The target is a multi-sensor hybrid histidine kinase from Pseudomonadota, possibly a single domain of it.

Target sequence: MSDADLNLLPLIDDEVIVELRDVMEDGFAELINIFLQDLPVQIEQLQGAIAQGNADDLYRVAHKLKSGCGSIGAPRLTELVRRLEQAGRQKTLEGAVELLRQAETVAGETVAGLQAQLN

Starting nanobody, numbered sequentially along the chain: QVQLQESGGGLVQAGGSLRVSCAASGRTFGIRTKAWFRQAPGKEREFLAAMGVFGNTKYGDSVRGRFTISRDYAKNSVDLQLDGLRPEDTAVYYCAASTSTTISSSLKDYDYWGQGTQVTVSS

The structures here are computed, and every statement about binding is a prediction from a modeled interface, not a measurement.

The first step is Phe29Tyr + Gly30Arg + Thr101Ser, with the starting nanobody as the reference. In CDR1, Phe29 rests on the target's Val41 and the Gly30 backbone hydrogen-bonds to its Glu44, while Thr101 in CDR3 lies against its Pro40. Predicted binding is sharply reduced. The model finds no reliable placement, and the three mutations cannot be judged separately.

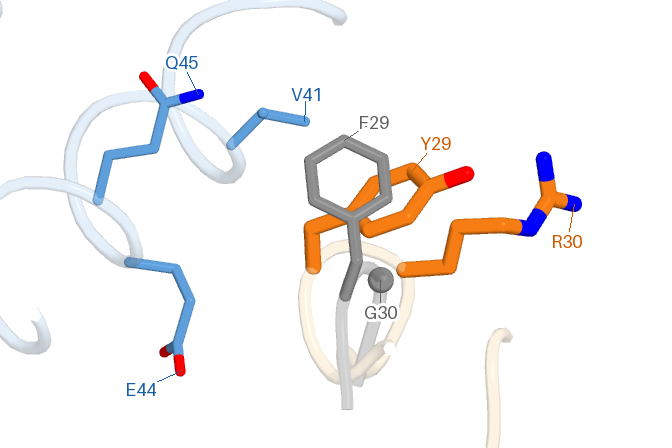
Phe29Tyr and Gly30Arg near the target's Val41, Glu44 and Gln45, with old side chains gray, new ones orange and target residues blue. In every panel, a dashed line is a polar contact in that particular model; some don't hold up in repeat predictions, and the text doesn't count them.

Next is Gly30Arg alone, at the glycine whose backbone bonds to target Glu44. It comes out far behind in the prediction. Arg30 finds no lasting partner, and Phe29 loses the target's Val41. Although arginine could pair with glutamate, the loop probably needs glycine's small size or backbone freedom here.

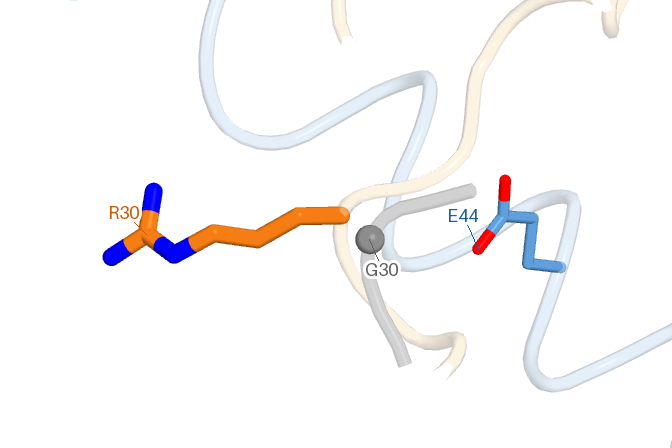
Gly30Arg beside the target's Glu44.

Val53Pro changes a CDR2 residue that sits on the target's Pro40 and Ile43 and makes a backbone hydrogen bond to its Gln47. By the model, this variant is much less likely to bind, and its position is uncertain. Proline restricts the backbone and lacks an amide hydrogen, either of which could upset the loop.

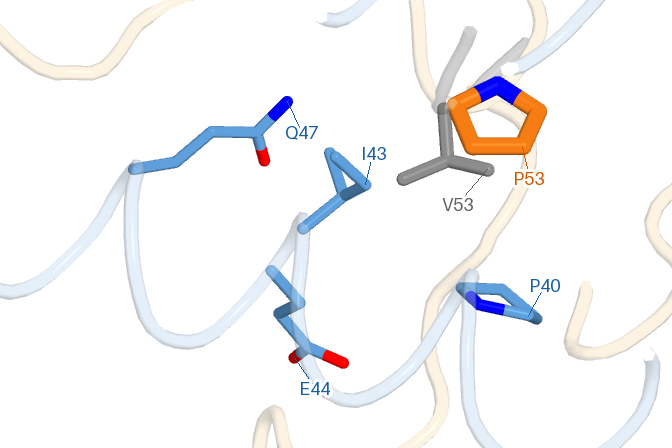
Val53Pro, overlaid on the earlier pose, with the target's Pro40, Ile43, Glu44 and Gln47.

Phe29Arg + Val53Leu replaces the ring on target Val41 and the valine on target Pro40 and Ile43. Predicted binding falls steeply, with no convincing complex. A charge may suit Val41 poorly, or leucine may have the wrong shape for its site.

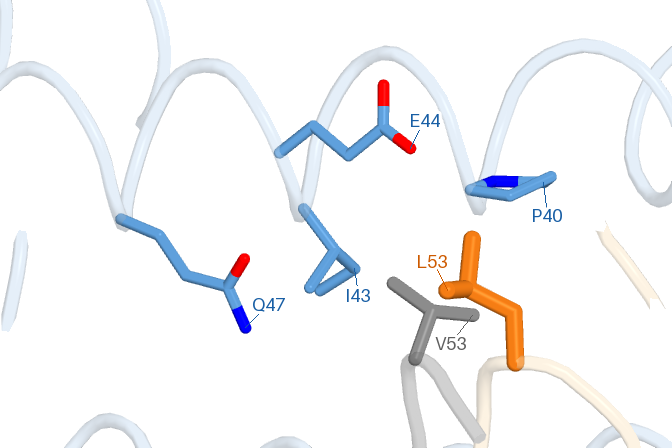
Val53Leu near the target's Pro40, Ile43, Glu44 and Gln47.

Phe54Gly removes a CDR2 ring that nestles among the target's Leu39, Pro40, Ile43, Ala107, Gly108 and Val111. The variant lands far behind in the prediction and cannot be docked with confidence. Leaving this hydrophobic pocket between helices empty probably costs the nanobody an anchor.

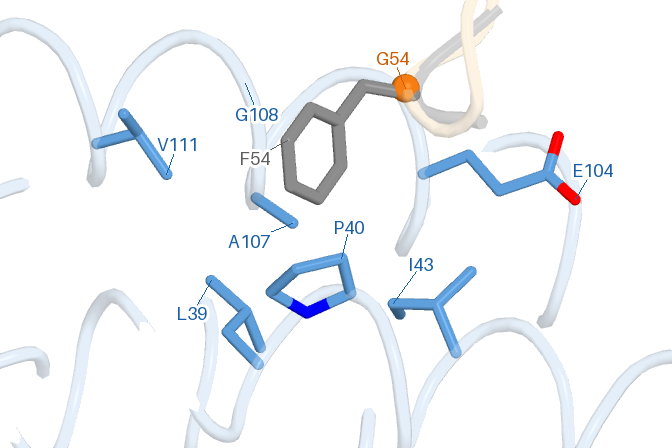
Phe54Gly, overlaid on the earlier pose, among the target's Leu39, Pro40, Ile43, Ala107, Gly108 and Val111.

Phe29Ala + Gly30Glu + Val53Leu alters the contact with target Val41, the glycine bonded to Glu44, and the packing on Pro40 and Ile43. Predicted binding is greatly reduced, and no dependable pose emerges. Losing the glycine and putting an acid near Glu44 are plausible causes, though neither is isolated.

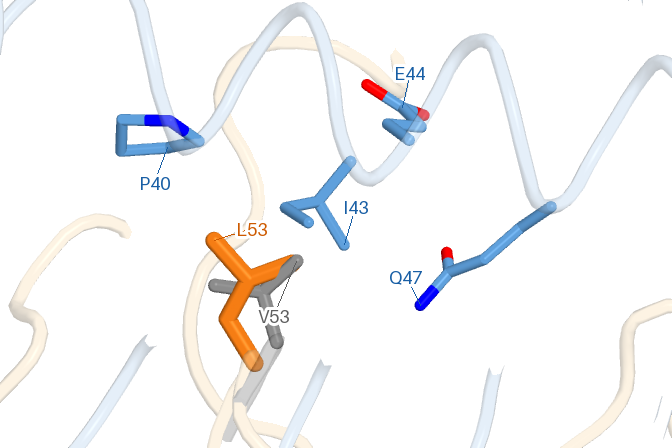
Val53Leu with the target's Pro40, Ile43, Glu44 and Gln47.

The next step is Gly30Ser + Arg32Lys + Phe54Trp. Gly30 bonds to target Glu44, Arg32 in CDR1 forms a salt bridge with that glutamate and leans on Pro40, and Phe54 fills the pocket. The model rates binding far less likely and settles on no clear arrangement. Each mutation looks conservative, but a close fit may not tolerate even modest changes of shape.

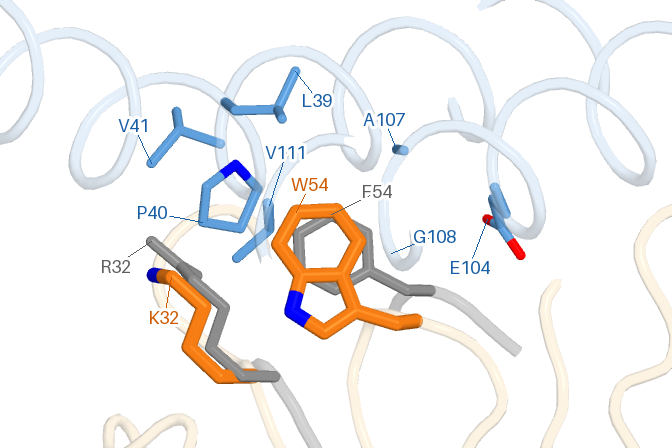
Phe54Trp and Arg32Lys near the target's Leu39, Pro40, Val41, Ala107, Gly108 and Val111.

Thr28Glu + Arg32Tyr changes a CDR1 threonine with no persistent target contact and the arginine that touches the target's Pro40 and Glu44. Predicted binding is improved, and this becomes the reference. Tyr32 covers the target's Pro40 and Val41, while Glu28 only grazes Glu44. The binder's Ile31 gains a backbone hydrogen bond to Glu44, and Phe29 comes off Val41. The salt bridge is thus dispensable here, perhaps because a ring suits the nonpolar patch, although the gain belongs to the pair.

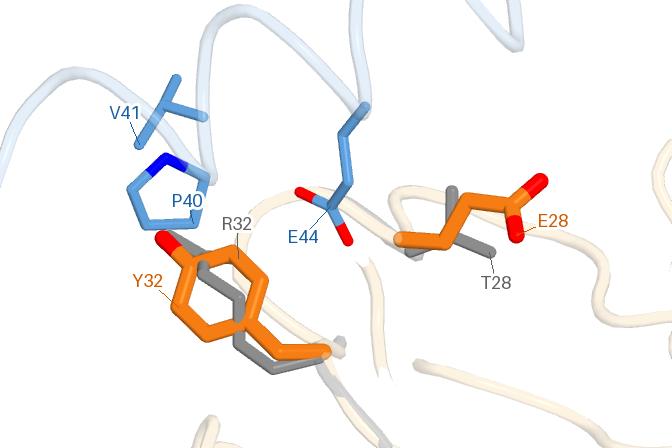
Arg32Tyr and Thr28Glu with the target's Pro40, Val41 and Glu44.

Glu28Ala + Tyr32Leu replaces the glutamate skimming target Glu44 and the ring over Pro40 and Val41. This falls well behind in the prediction, without a trustworthy pose. Leucine may not substitute for a flat aromatic face, but losing Glu28 could also matter.

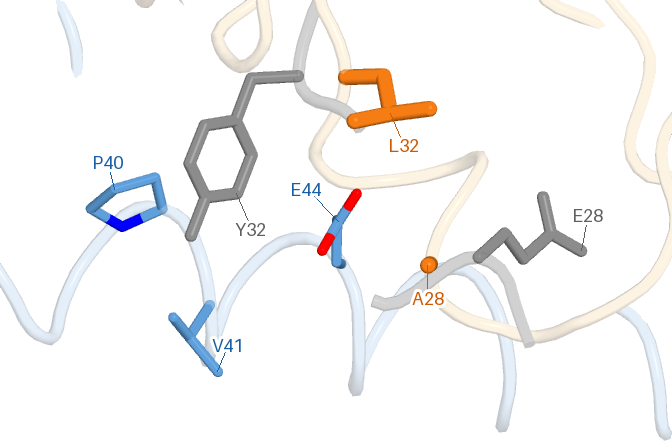
Tyr32Leu and Glu28Ala, overlaid on the earlier pose, near the target's Pro40, Val41 and Glu44.

Phe29Leu + Phe54Leu exchanges two rings, one now just brushing the target's Glu44 and Gln45, the other seated in its pocket. Predicted binding drops a long way. Leu29 holds no consistent contact, and Leu54 packs only against target Ile43, which suggests an underfilled pocket.

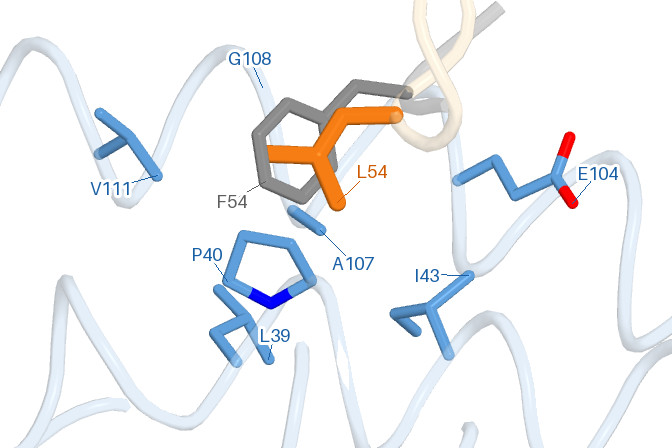
Phe54Leu among the target's Leu39, Pro40, Ile43, Ala107, Gly108 and Val111.

Val53Ile adds one carbon to the side chain lying on the target's Pro40 and Ile43. It comes out ahead in the prediction and is carried forward as the reference. Ile53 now packs against the target's Ile43 and Glu44. Isoleucine keeps valine's branch next to the backbone, unlike leucine, and probably gains reach without disturbing the loop.

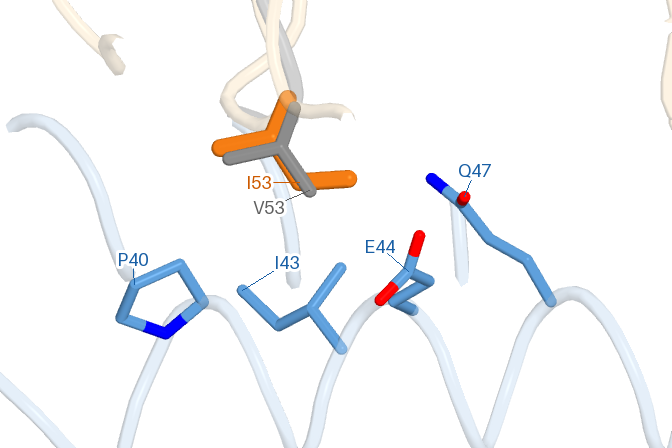
Val53Ile beside the target's Pro40, Ile43, Glu44 and Gln47.

Glu28Arg + Ile31Lys + Tyr32Asn changes the light touch on target Glu44, a residue whose backbone bonds to it, and the ring on Pro40 and Val41. By the model, binding is much less likely, and the placement is unresolved. Added positive charge near Glu44 does not rescue a combination that may suffer from losing the ring.

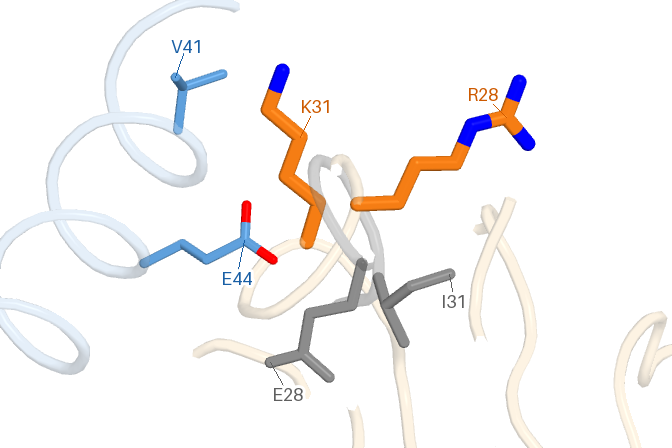
Ile31Lys and Glu28Arg, overlaid on the earlier pose, near the target's Val41 and Glu44.

In Ile31Leu + Phe54Trp, the outgoing residues are the isoleucine with a backbone bond to target Glu44 and the phenylalanine in the pocket. Predicted binding is heavily reduced, with no credible docking. Tryptophan may be too bulky for the pocket, though both variants containing it carry other mutations.

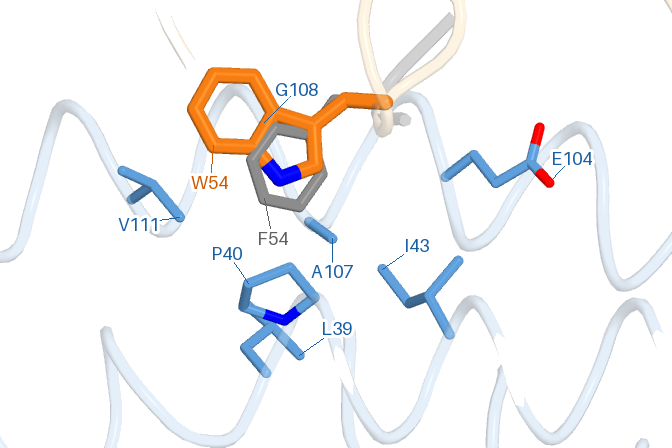
Phe54Trp, overlaid on the earlier pose, among the target's Leu39, Pro40, Ile43, Ala107, Gly108 and Val111.

Then comes Phe29Ser + Tyr32Phe + Ile103Thr. Phe29 makes only glancing contact with target Glu44, Tyr32 covers Pro40 and Val41, and Ile103 in CDR3 has no regular target contact. The model finds this variant more likely to bind, making it the reference. Ser29 hydrogen-bonds to Glu44 through both backbone and side chain, while the Ile31 bond disappears. Phe32 keeps the ring's contacts, Ile53 regains target Pro40, and Thr103 stays out of the interface. Trading an underused ring for a hydrogen-bond donor is an appealing explanation, but no variant tests it alone.

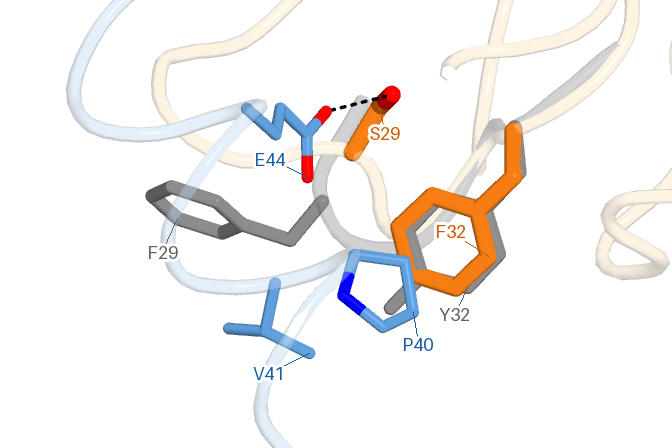
Tyr32Phe and Phe29Ser with the target's Pro40, Val41 and Glu44.

Ser29Asp + Gly30Leu replaces two neighbors that both hydrogen-bond to target Glu44. It trails by a wide margin in the prediction and yields no well-defined complex. Aspartate would likely repel the glutamate, and leucine may crowd the loop.

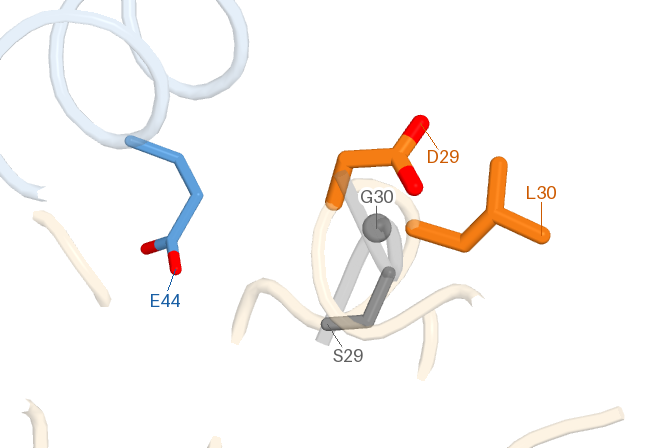
Ser29Asp and Gly30Leu beside the target's Glu44.

Phe54Leu now changes the pocket-filling ring on its own. Predicted binding is reduced. Leu54 only skims the target's Leu39, Ile43, Glu104, Thr105, Ala107, Gly108 and Val111, while Ile53 picks up a contact with its Gln47. Hydrophobicity alone seems insufficient without the ring's size and shape.

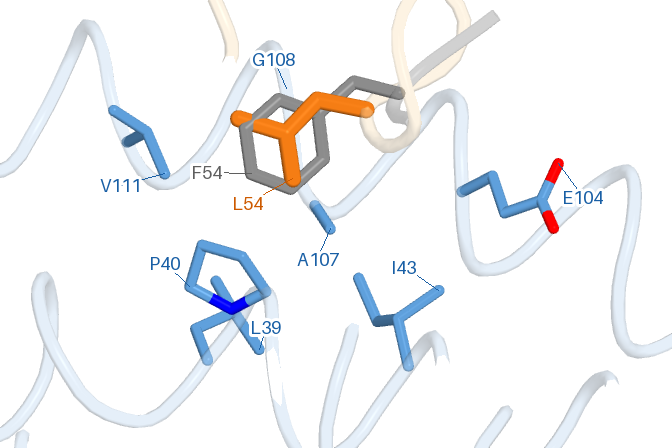
Phe54Leu near the target's Leu39, Pro40, Ile43, Glu104, Ala107, Gly108 and Val111.

Ile53Trp enlarges the residue resting on the target's Pro40, Ile43 and Glu44. The variant finishes far behind in the prediction, with no secure placement. An indole is probably too large for a site that accommodates valine and isoleucine.

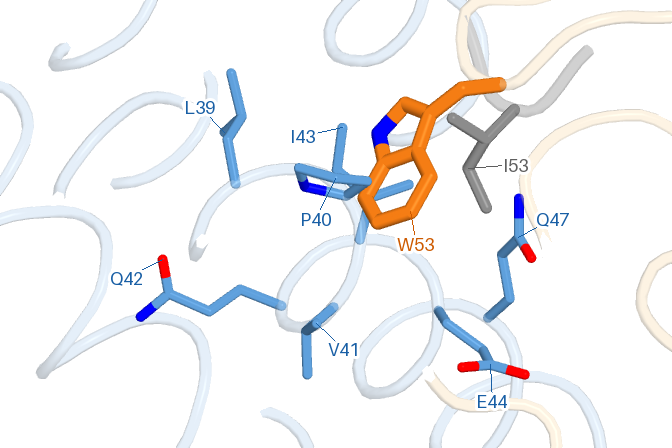
Ile53Trp, overlaid on the earlier pose, near the target's Pro40, Ile43, Glu44 and Gln47.

The best design overall carries Thr28Glu + Phe29Ser + Arg32Phe + Val53Ile + Ile103Thr. It is far ahead of the start in predicted binding, with a confidently modeled interface.

Final sequence: QVQLQESGGGLVQAGGSLRVSCAASGRESGIFTKAWFRQAPGKEREFLAAMGIFGNTKYGDSVRGRFTISRDYAKNSVDLQLDGLRPEDTAVYYCAASTSTTTSSSLKDYDYWGQGTQVTVSS

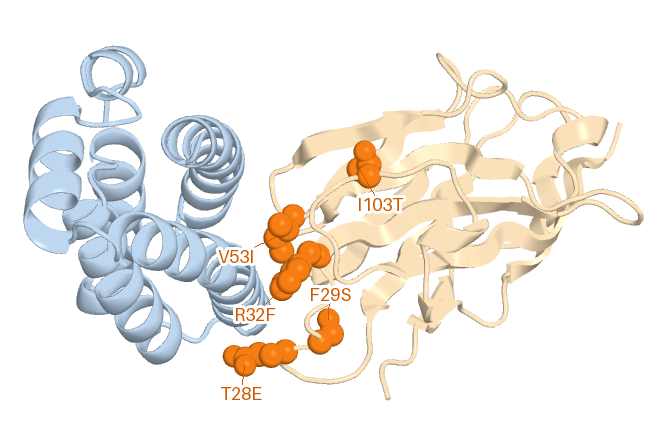
The final complex, with the target pale blue, the binder pale orange and side chains that differ from the start as orange spheres.

Against this target, the predictions favor close-fitting hydrophobic side chains beside a loop that hydrogen-bonds to its Glu44. In CDR2, they favor Phe54 in the pocket lined by the target's Leu39, Pro40, Ile43, Ala107, Gly108 and Val111, with a compact, branched Ile53 alongside. In CDR1, the preferred combination is an aromatic ring at 32 over target Pro40 and Val41, Ser29 and Gly30 bonding to Glu44, and Glu28, which in the final model packs against and hydrogen-bonds to target Gln45. Support for the choices at 28, 29 and 32 comes only from combined mutations.

The binder's Thr101 keeps its contact with target Pro40. In the framework, Arg71 lies on target Gln47, Asn76 on Ala51, and Tyr73 on Val97, Leu100, Arg101 and Glu104, with a hydrogen bond to the last. These framework positions are never varied, so their preferences are unknown.

The predictions argue against shrinking Phe54, putting proline or tryptophan at 53, or replacing Gly30, where arginine alone is costly and every other replacement occurs in a variant that falls behind. With less certainty, they also disfavor tryptophan at 54, leucine at 53, aspartate at 29 and giving up the ring at 32.